# Mutating a minibinder against an Ltp-like domain protein

The target was the putative host cell surface-exposed lipoprotein Ltp-like HTH region domain-containing protein from Actinomycetes.

Target sequence: MKKKHFAVLATTGLLAIGGVAATRAQAAPFEAGPPSFSPVGQQPLSPASQQSAVRKAQEYLDTEAFSRLGLINQLVNFEHFSTDDATYAVDSLNVDWNQQAAKKAKEYLDMEGFSHDGLITQLVSFEKFTPAQAAYGVNAVGL

Starting binder sequence: DEEIDEAAEIILEIFFLAYEENEDLIDEEFEIQLGILIAMFEKAVDNGNIKALKKIQRLAERLLQSVKQEKKKKQ

The two are predicted to dock like this:
Amino acid sequence: MKKKHFAVLATTGLLAIGGVAATRAQAAPFEAGPPSFSPVGQQPLSPASQQSAVRKAQEYLDTEAFSRLGLINQLVNFEHFSTDDATYAVDSLNVDWNQQAAKKAKEYLDMEGFSHDGLITQLVSFEKFTPAQAAYGVNAVGL
Amino acid sequence: DEEIDEAAEIILEIFFLAYEENEDLIDEEFEIQLGILIAMFEKAVDNGNIKALKKIQRLAERLLQSVKQEKKKKQ
């Protein structure tokens, strides 16, 4: 019933498009070679890729909440930073992950209803918060 | 409407990759996540909530990436 309902509502006006994306290869990050120009003033010499990762991490946090691992994965998988650069960037921002869990819980509740345990599961399993952070976040939004 | 079409396209791609090409990637957690995503999408469309649609698109992209990662692990 759920799959049939989905097919009626989601695909009634749209044809199957998924075949186009089925074979998209994920290239390894090509971090070697792009010219990075910063000849002056950044001492000790911070790599330009680390600075870019910090700026991008902050941009993501300005738009929505993330867990620590979720933000690292966002930078690696969608912005193609190395894991080391992404981890450095996220940890350098000194984020309050409990507050991020509370914000993400609110974001979910603004879009759909959840039980207490259902929202904890969403924050842990999909958003990759720790169980303690998820419990904090769900309690903070009054579930 | 561009936001509706973009989110729907990603959701259809997830459905195709999981259900039509790679049924062994489907588990209970994936079906729950897809169901949640679809429910949020339907409500956002019904309400004309553009802000929610942009968030749903990002959630859909992350779910799609997780499916691709599971496909890559299963050599």

All structures and binding outcomes here were predicted by a model, and none was measured in an experiment.

## Step 1: E61Q

E61Q removed the charge from a glutamate in binder helix 3 that rested against target F78. What happened to predicted binding was that it stayed about level. Glutamine kept the contact, suggesting that the charge mattered little here. The starting design was retained.

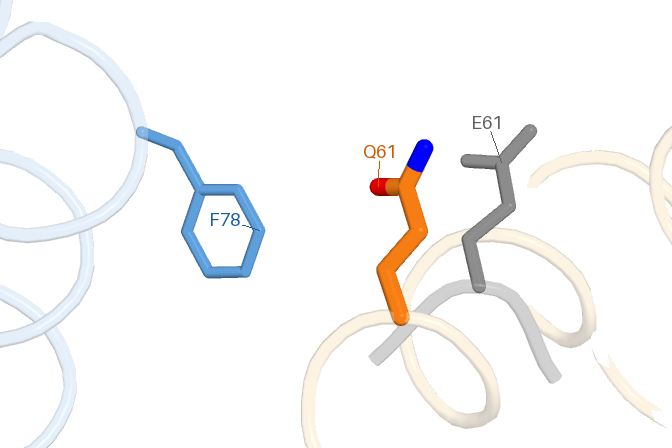
E61Q beside target F78, with the old side chain in gray, the new one in orange and the target in blue. Here and below, any dashes link polar atoms that lie close in one sampled model; the text follows the consensus of the predictions, so the two can differ.

## Step 2: K55I and K68R

Both mutations lay in binder helix 3, where K55 had formed a salt bridge with target E107 and touched M111, while K68 had no lasting contact. Per the model, binding moved upward, and both were kept.

I55 lay against target E107 and M111, and binder I56 also reached M111. R68 found no steady partner, so nonpolar packing around the methionine was the likelier cause, though neither mutation was tried alone.

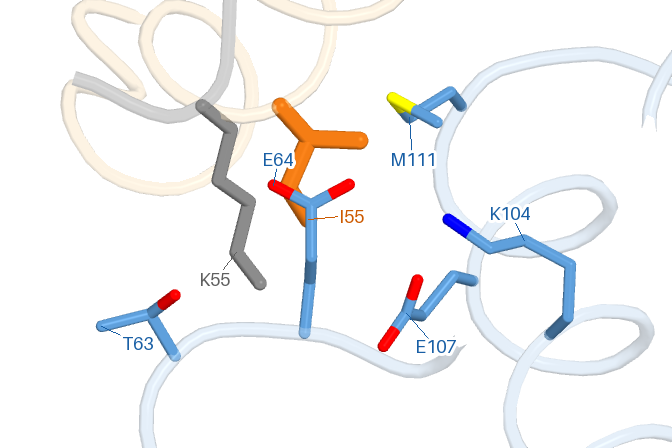
K55I with target T63, E64, K104, E107 and M111.

## Step 3: K43Y and R68L

K43, in binder helix 2, had made a salt bridge with target E112, whereas R68 had no regular partner. Together, K43Y and R68L pushed predicted binding sharply downward and were discarded.

Y43 met target M111, L68 stayed free, and binder Q65 lost target N77. Breaking the charge pair was a plausible cost, but its share could not be separated from that of R68L.

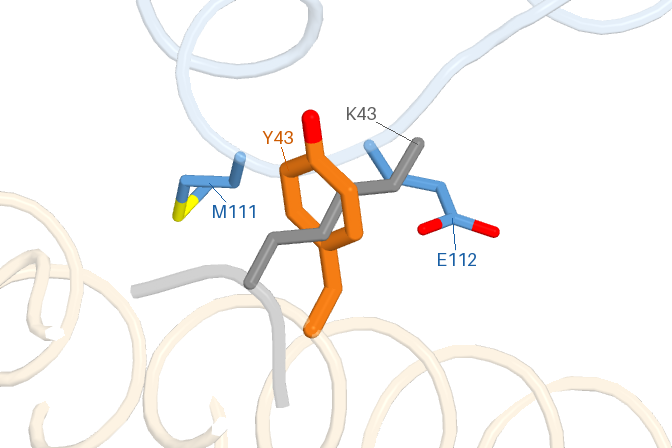
K43Y with target M111 and E112.

## Step 4: E61D

E61D shortened the binder side chain beside target F78 while preserving its charge. When this mutation was made, modelled binding went down, so glutamate stayed. Aspartate still touched F78. Since glutamine had been tolerated, length may have counted for more than negative charge.

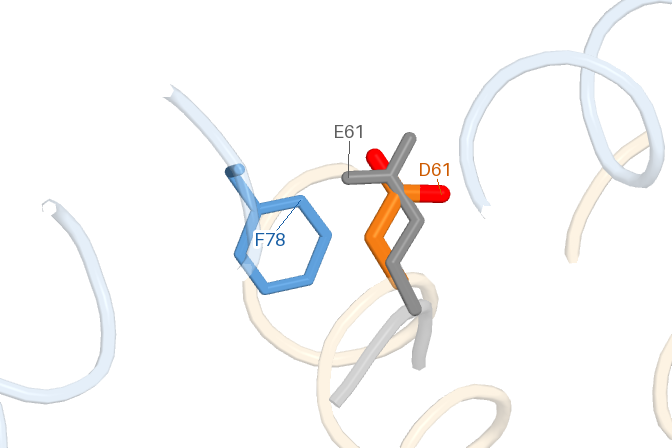
E61D near target F78, with the old binder laid onto the new pose.

## Step 5: M40F

M40F placed an aromatic ring in binder helix 2, where methionine had nestled against target Y108, M111 and E112. The variant's predicted affinity decreased, and it was dropped.

F40 kept those neighbors and added target F114, but binder I36 lost F114 and binder R62 lost target F78. The rigid ring probably fitted less easily than flexible methionine, gaining its contact at the expense of others.

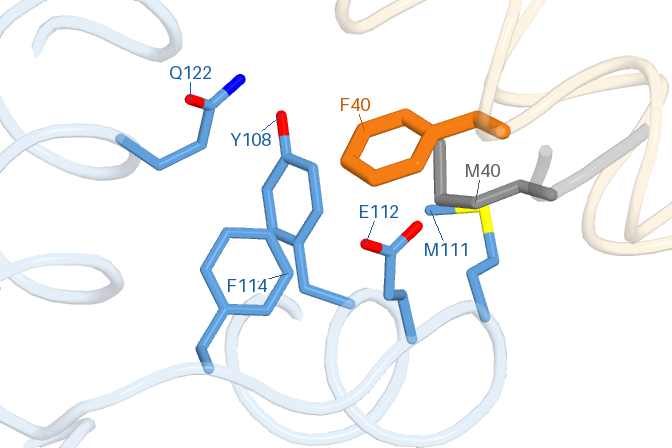
M40F among target Y108, M111, E112, F114 and Q122.

## Step 6: Q65Y

Q65Y replaced a glutamine in binder helix 3 that touched target N77 and F78. The model's verdict was that it stabilized binding, and it was carried forward.

Tyrosine kept both contacts and added a hydrogen bond to N77. As the binder resettled, its R58 reached target F66 and Q74. A larger nonpolar surface against F78 may have helped, as may these added contacts.

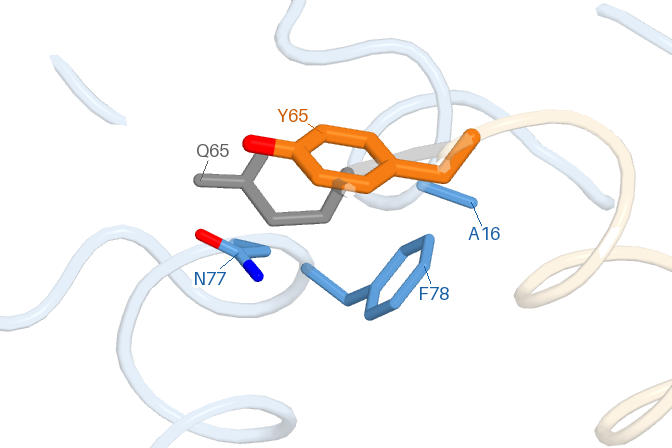
Q65Y with target A16, N77 and F78.

## Step 7: E61Y, R62D and L64M

These mutations all fell in binder helix 3. E61 had grazed target F78, and L64 had no persistent contact. R62 had touched target F78, hydrogen-bonded to the F126 backbone and formed a salt bridge with E127. Predicted binding fell steeply, and none was kept.

The model could not place this variant reliably, leaving no contacts to interpret. Repulsion between D62 and target E127 was one possibility, but the other mutations could have contributed.

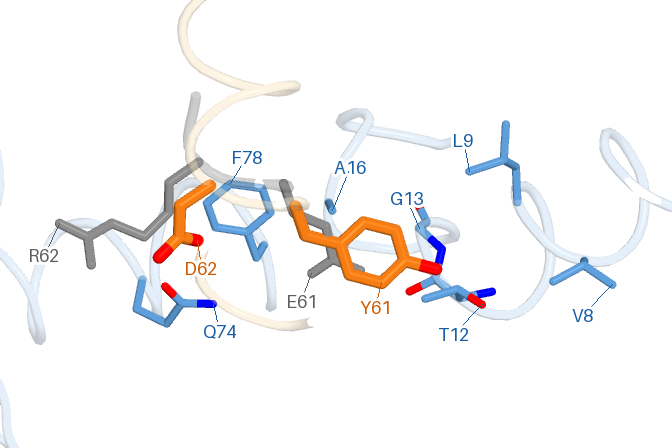
R62D and E61Y laid onto the earlier design's pose, with target residues including T12, Q74 and F78.

## Step 8: R62M and L63A

Binder R62 had engaged target F78, F126 and E127, and its neighbor L63 had leaned on F126. Per the model, R62M with L63A moved binding far below that of the best design so far, and the pair was rejected.

M62 held only F78, and A63 had no stable contact. Binder L59 also lost target F126, and binder Q33 lost its hydrogen bond to target Q122. Although binder R58 took up a salt bridge with E127, this apparently could not offset the lost packing around F126.

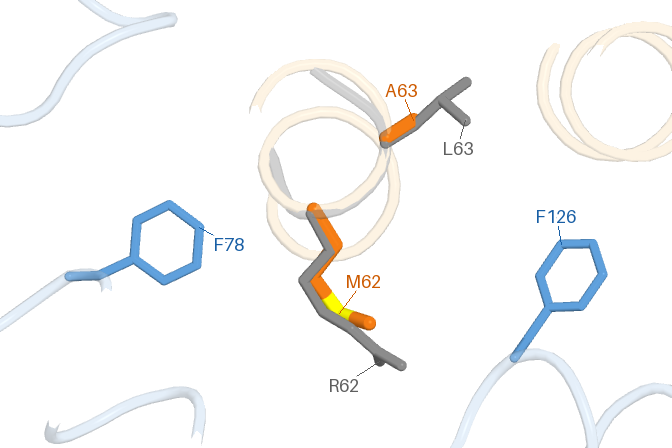
R62M and L63A near target F78 and F126, with the old binder laid onto the new pose.

## Step 9: L59M

L59M exchanged a branched side chain for an unbranched one where binder helix 3 met target Y108 and F126. It pushed computed binding upward and was adopted.

Methionine touched the same rings, while binder R58 gained a hydrogen bond to target T63 and lost F66. The contacts did not clearly explain the gain, though a more flexible chain may have fitted the rings better.

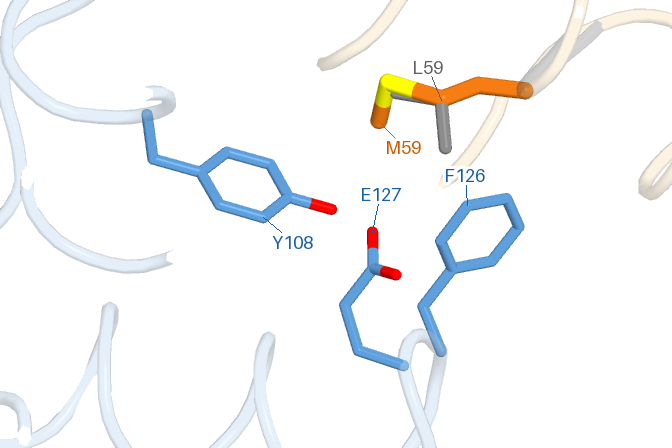
L59M with target Y108, F126 and E127, with the old binder laid onto the new pose.

## Step 10: F16K, E31K and R62V

Binder F16 in helix 1 and E31 in helix 2 had no steady partners. R62 had touched target F78 and paired with E127, but also sat near the positive K104. When F16K, E31K and R62V were made, predicted binding went up, and all were kept.

V62 lay against target F78 and F126, K16 reached T12, and K31 brushed I17. Binder A8 and L12 gained target H5 and V8, respectively, although binder L63 lost F126. Nonpolar packing at position 62, relief of charge repulsion and a closer helix 1 could each have contributed.

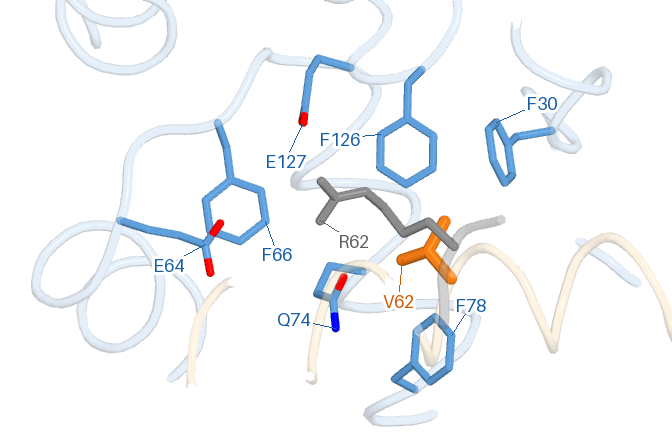
R62V with target residues including F78, F126 and E127.

## Step 11: E28D, K31L and A39K

In binder helix 2, E28 had no regular contact, while K31 and A39 had only skimmed target I17 and E112, respectively. The triple variant's predicted affinity decreased, and it was set aside.

D28 and L31 had no lasting partners, and K39 formed no salt bridge with E112. Binder helix 1 lost contacts with target H5, V8 and L9, so the cost may have come indirectly, through a change in how the binder sat.

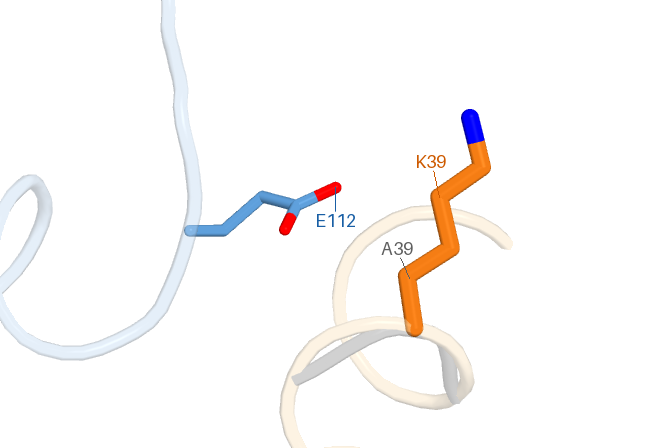
A39K near target E112, with the old binder laid onto the new pose.

## Step 12: Y65L

Y65L replaced the binder tyrosine that lay against target N77 and F78 and hydrogen-bonded to N77. The computed verdict was roughly neutral for binding, and tyrosine stayed.

Leucine touched both residues without the hydrogen bond. This suggested that tyrosine's earlier advantage over glutamine owed more to nonpolar surface than to its hydroxyl group.

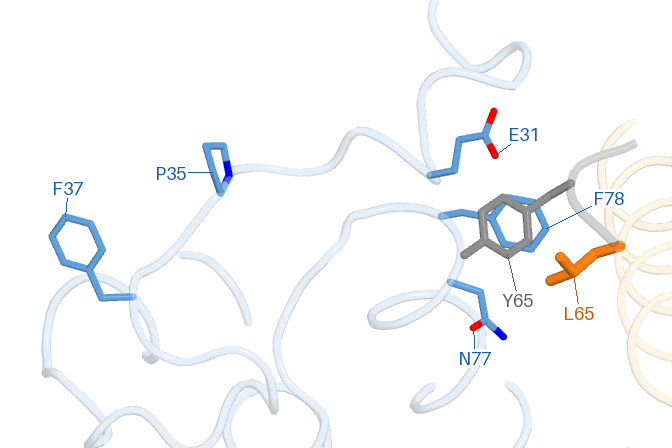
Y65L with target E31, P35, F37, N77 and F78.

## Step 13: I32R

I32R put a long, charged side chain in binder helix 2, where isoleucine had touched target R24. What happened to modelled binding was that it stayed about the same, so I32 remained.

Arginine hydrogen-bonded to target Q122 and S125, while binder A8 lost target H5. The new bonds may only have repaid the lost packing and the cost of shedding water.

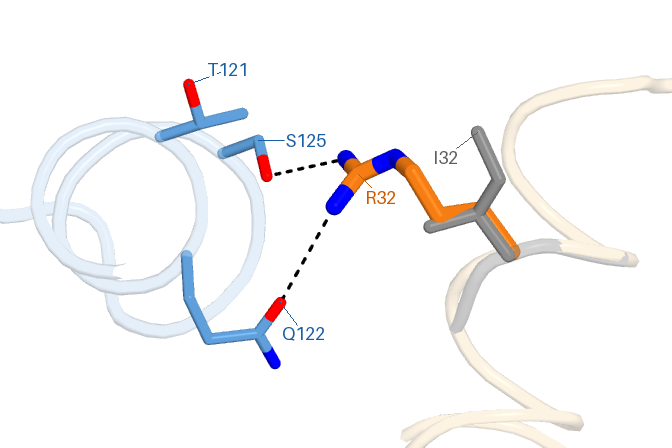
I32R near target T121, Q122 and S125, with the old binder laid onto the new pose.

## Step 14: D5R

D5R reversed a charge in binder helix 1 that had formed a salt bridge with target K2. Per the model, binding moved a long way downward, and aspartate was retained.

R5 found no stable partner, and binder A8 and L12 lost target H5 and V8. The target's lysine-rich N terminus probably repelled the arginine, loosening this end of the helix.

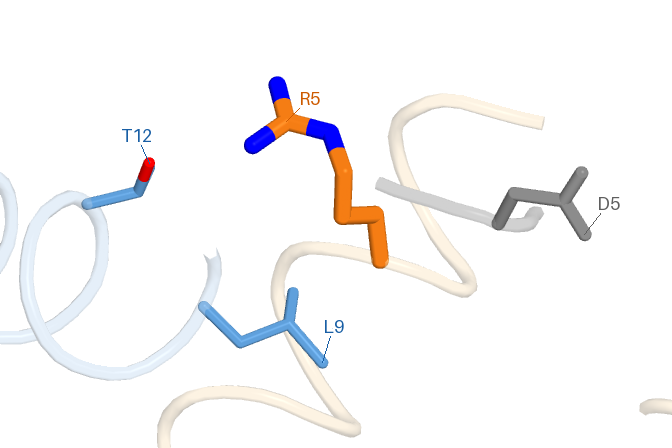
D5R with target L9 and T12, with the old binder laid onto the new pose.

## Step 15: K31E, I36V and M40L

In binder helix 2, K31 had brushed target I17, I36 had rested on F114, and M40 had met Y108, M111 and E112. Together, the mutations pushed predicted binding downward and were not kept.

E31 had no steady contact, V36 only grazed target F114 and Q122, and L40 kept methionine's partners. Binder helix 1 again lost contacts with target H5, V8 and L9. That loss and thinner packing at F114 were plausible causes, but no single mutation could be blamed.

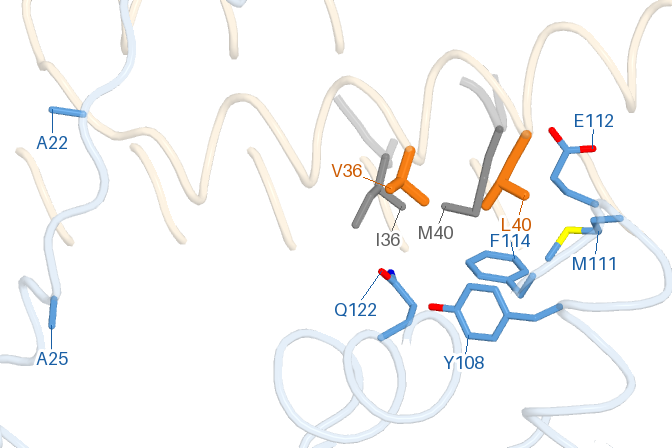
M40L and I36V with target residues including Y108, M111, E112 and F114.

## Step 16: E61K

E61K reversed the charge of a binder residue that by then only lightly touched target F78. When it was made, computed binding went down, and glutamate stayed.

Lysine lay against F78, but binder A8 and L12 lost target H5 and V8, a distant effect that the local contact did not explain. Taken with E61Q and E61D, this suggested a preference for a glutamate-sized side chain without positive charge.

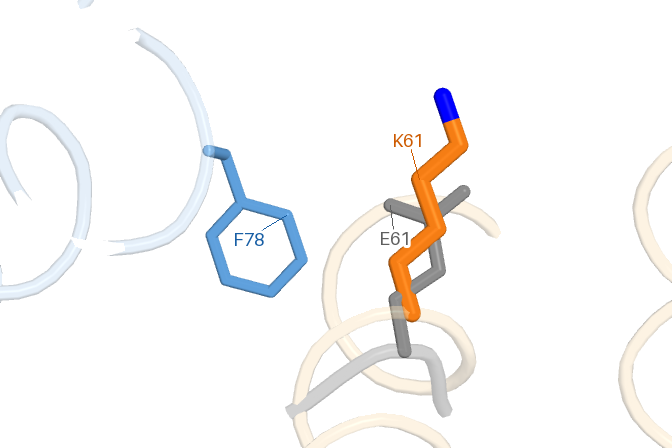
E61K beside target F78.

## The final design

The best design overall came from step 10 and carried F16K, E31K, K55I, L59M, R62V, Q65Y and K68R. It was predicted to bind far better than the start, with a confidently modelled interface.

Final binder sequence: DEEIDEAAEIILEIFKLAYEENEDLIDEEFKIQLGILIAMFEKAVDNGNIKALKIIQRMAEVLLYSVRQEKKKKQ

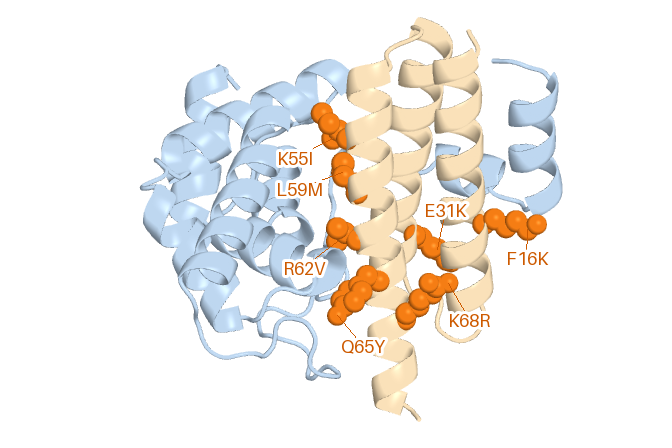
The final complex, with the target in pale blue, the binder in pale orange and side chains that differ from the start as orange spheres.

## What this target wants from a binder

The predictions favored nonpolar side chains on binder helix 3: isoleucine at 55 against target M111, methionine at 59 against Y108 and F126, valine at 62 against F78 and F126, and tyrosine or leucine at 65 against N77 and F78. Single mutations supported the choices at 59 and 65, while those at 55 and 62 came in combinations. Binder R58, never mutated, added salt bridges with target E64 and E127.

On binder helix 2, the model favored keeping I36 against target F114, M40 against Y108 and M111, and a positive K43 opposite E112. On helix 1, it favored an acidic D5 opposite target K2, with binder A8 and L12 seated along target H5, V8 and L9.

The predictions argued against arginine at binder position 5, phenylalanine at 40, aspartate or lysine at 61, and combinations that uncovered target F126 or broke the salt bridge to E112. Extra hydrogen bonds alone did not reliably improve predicted binding.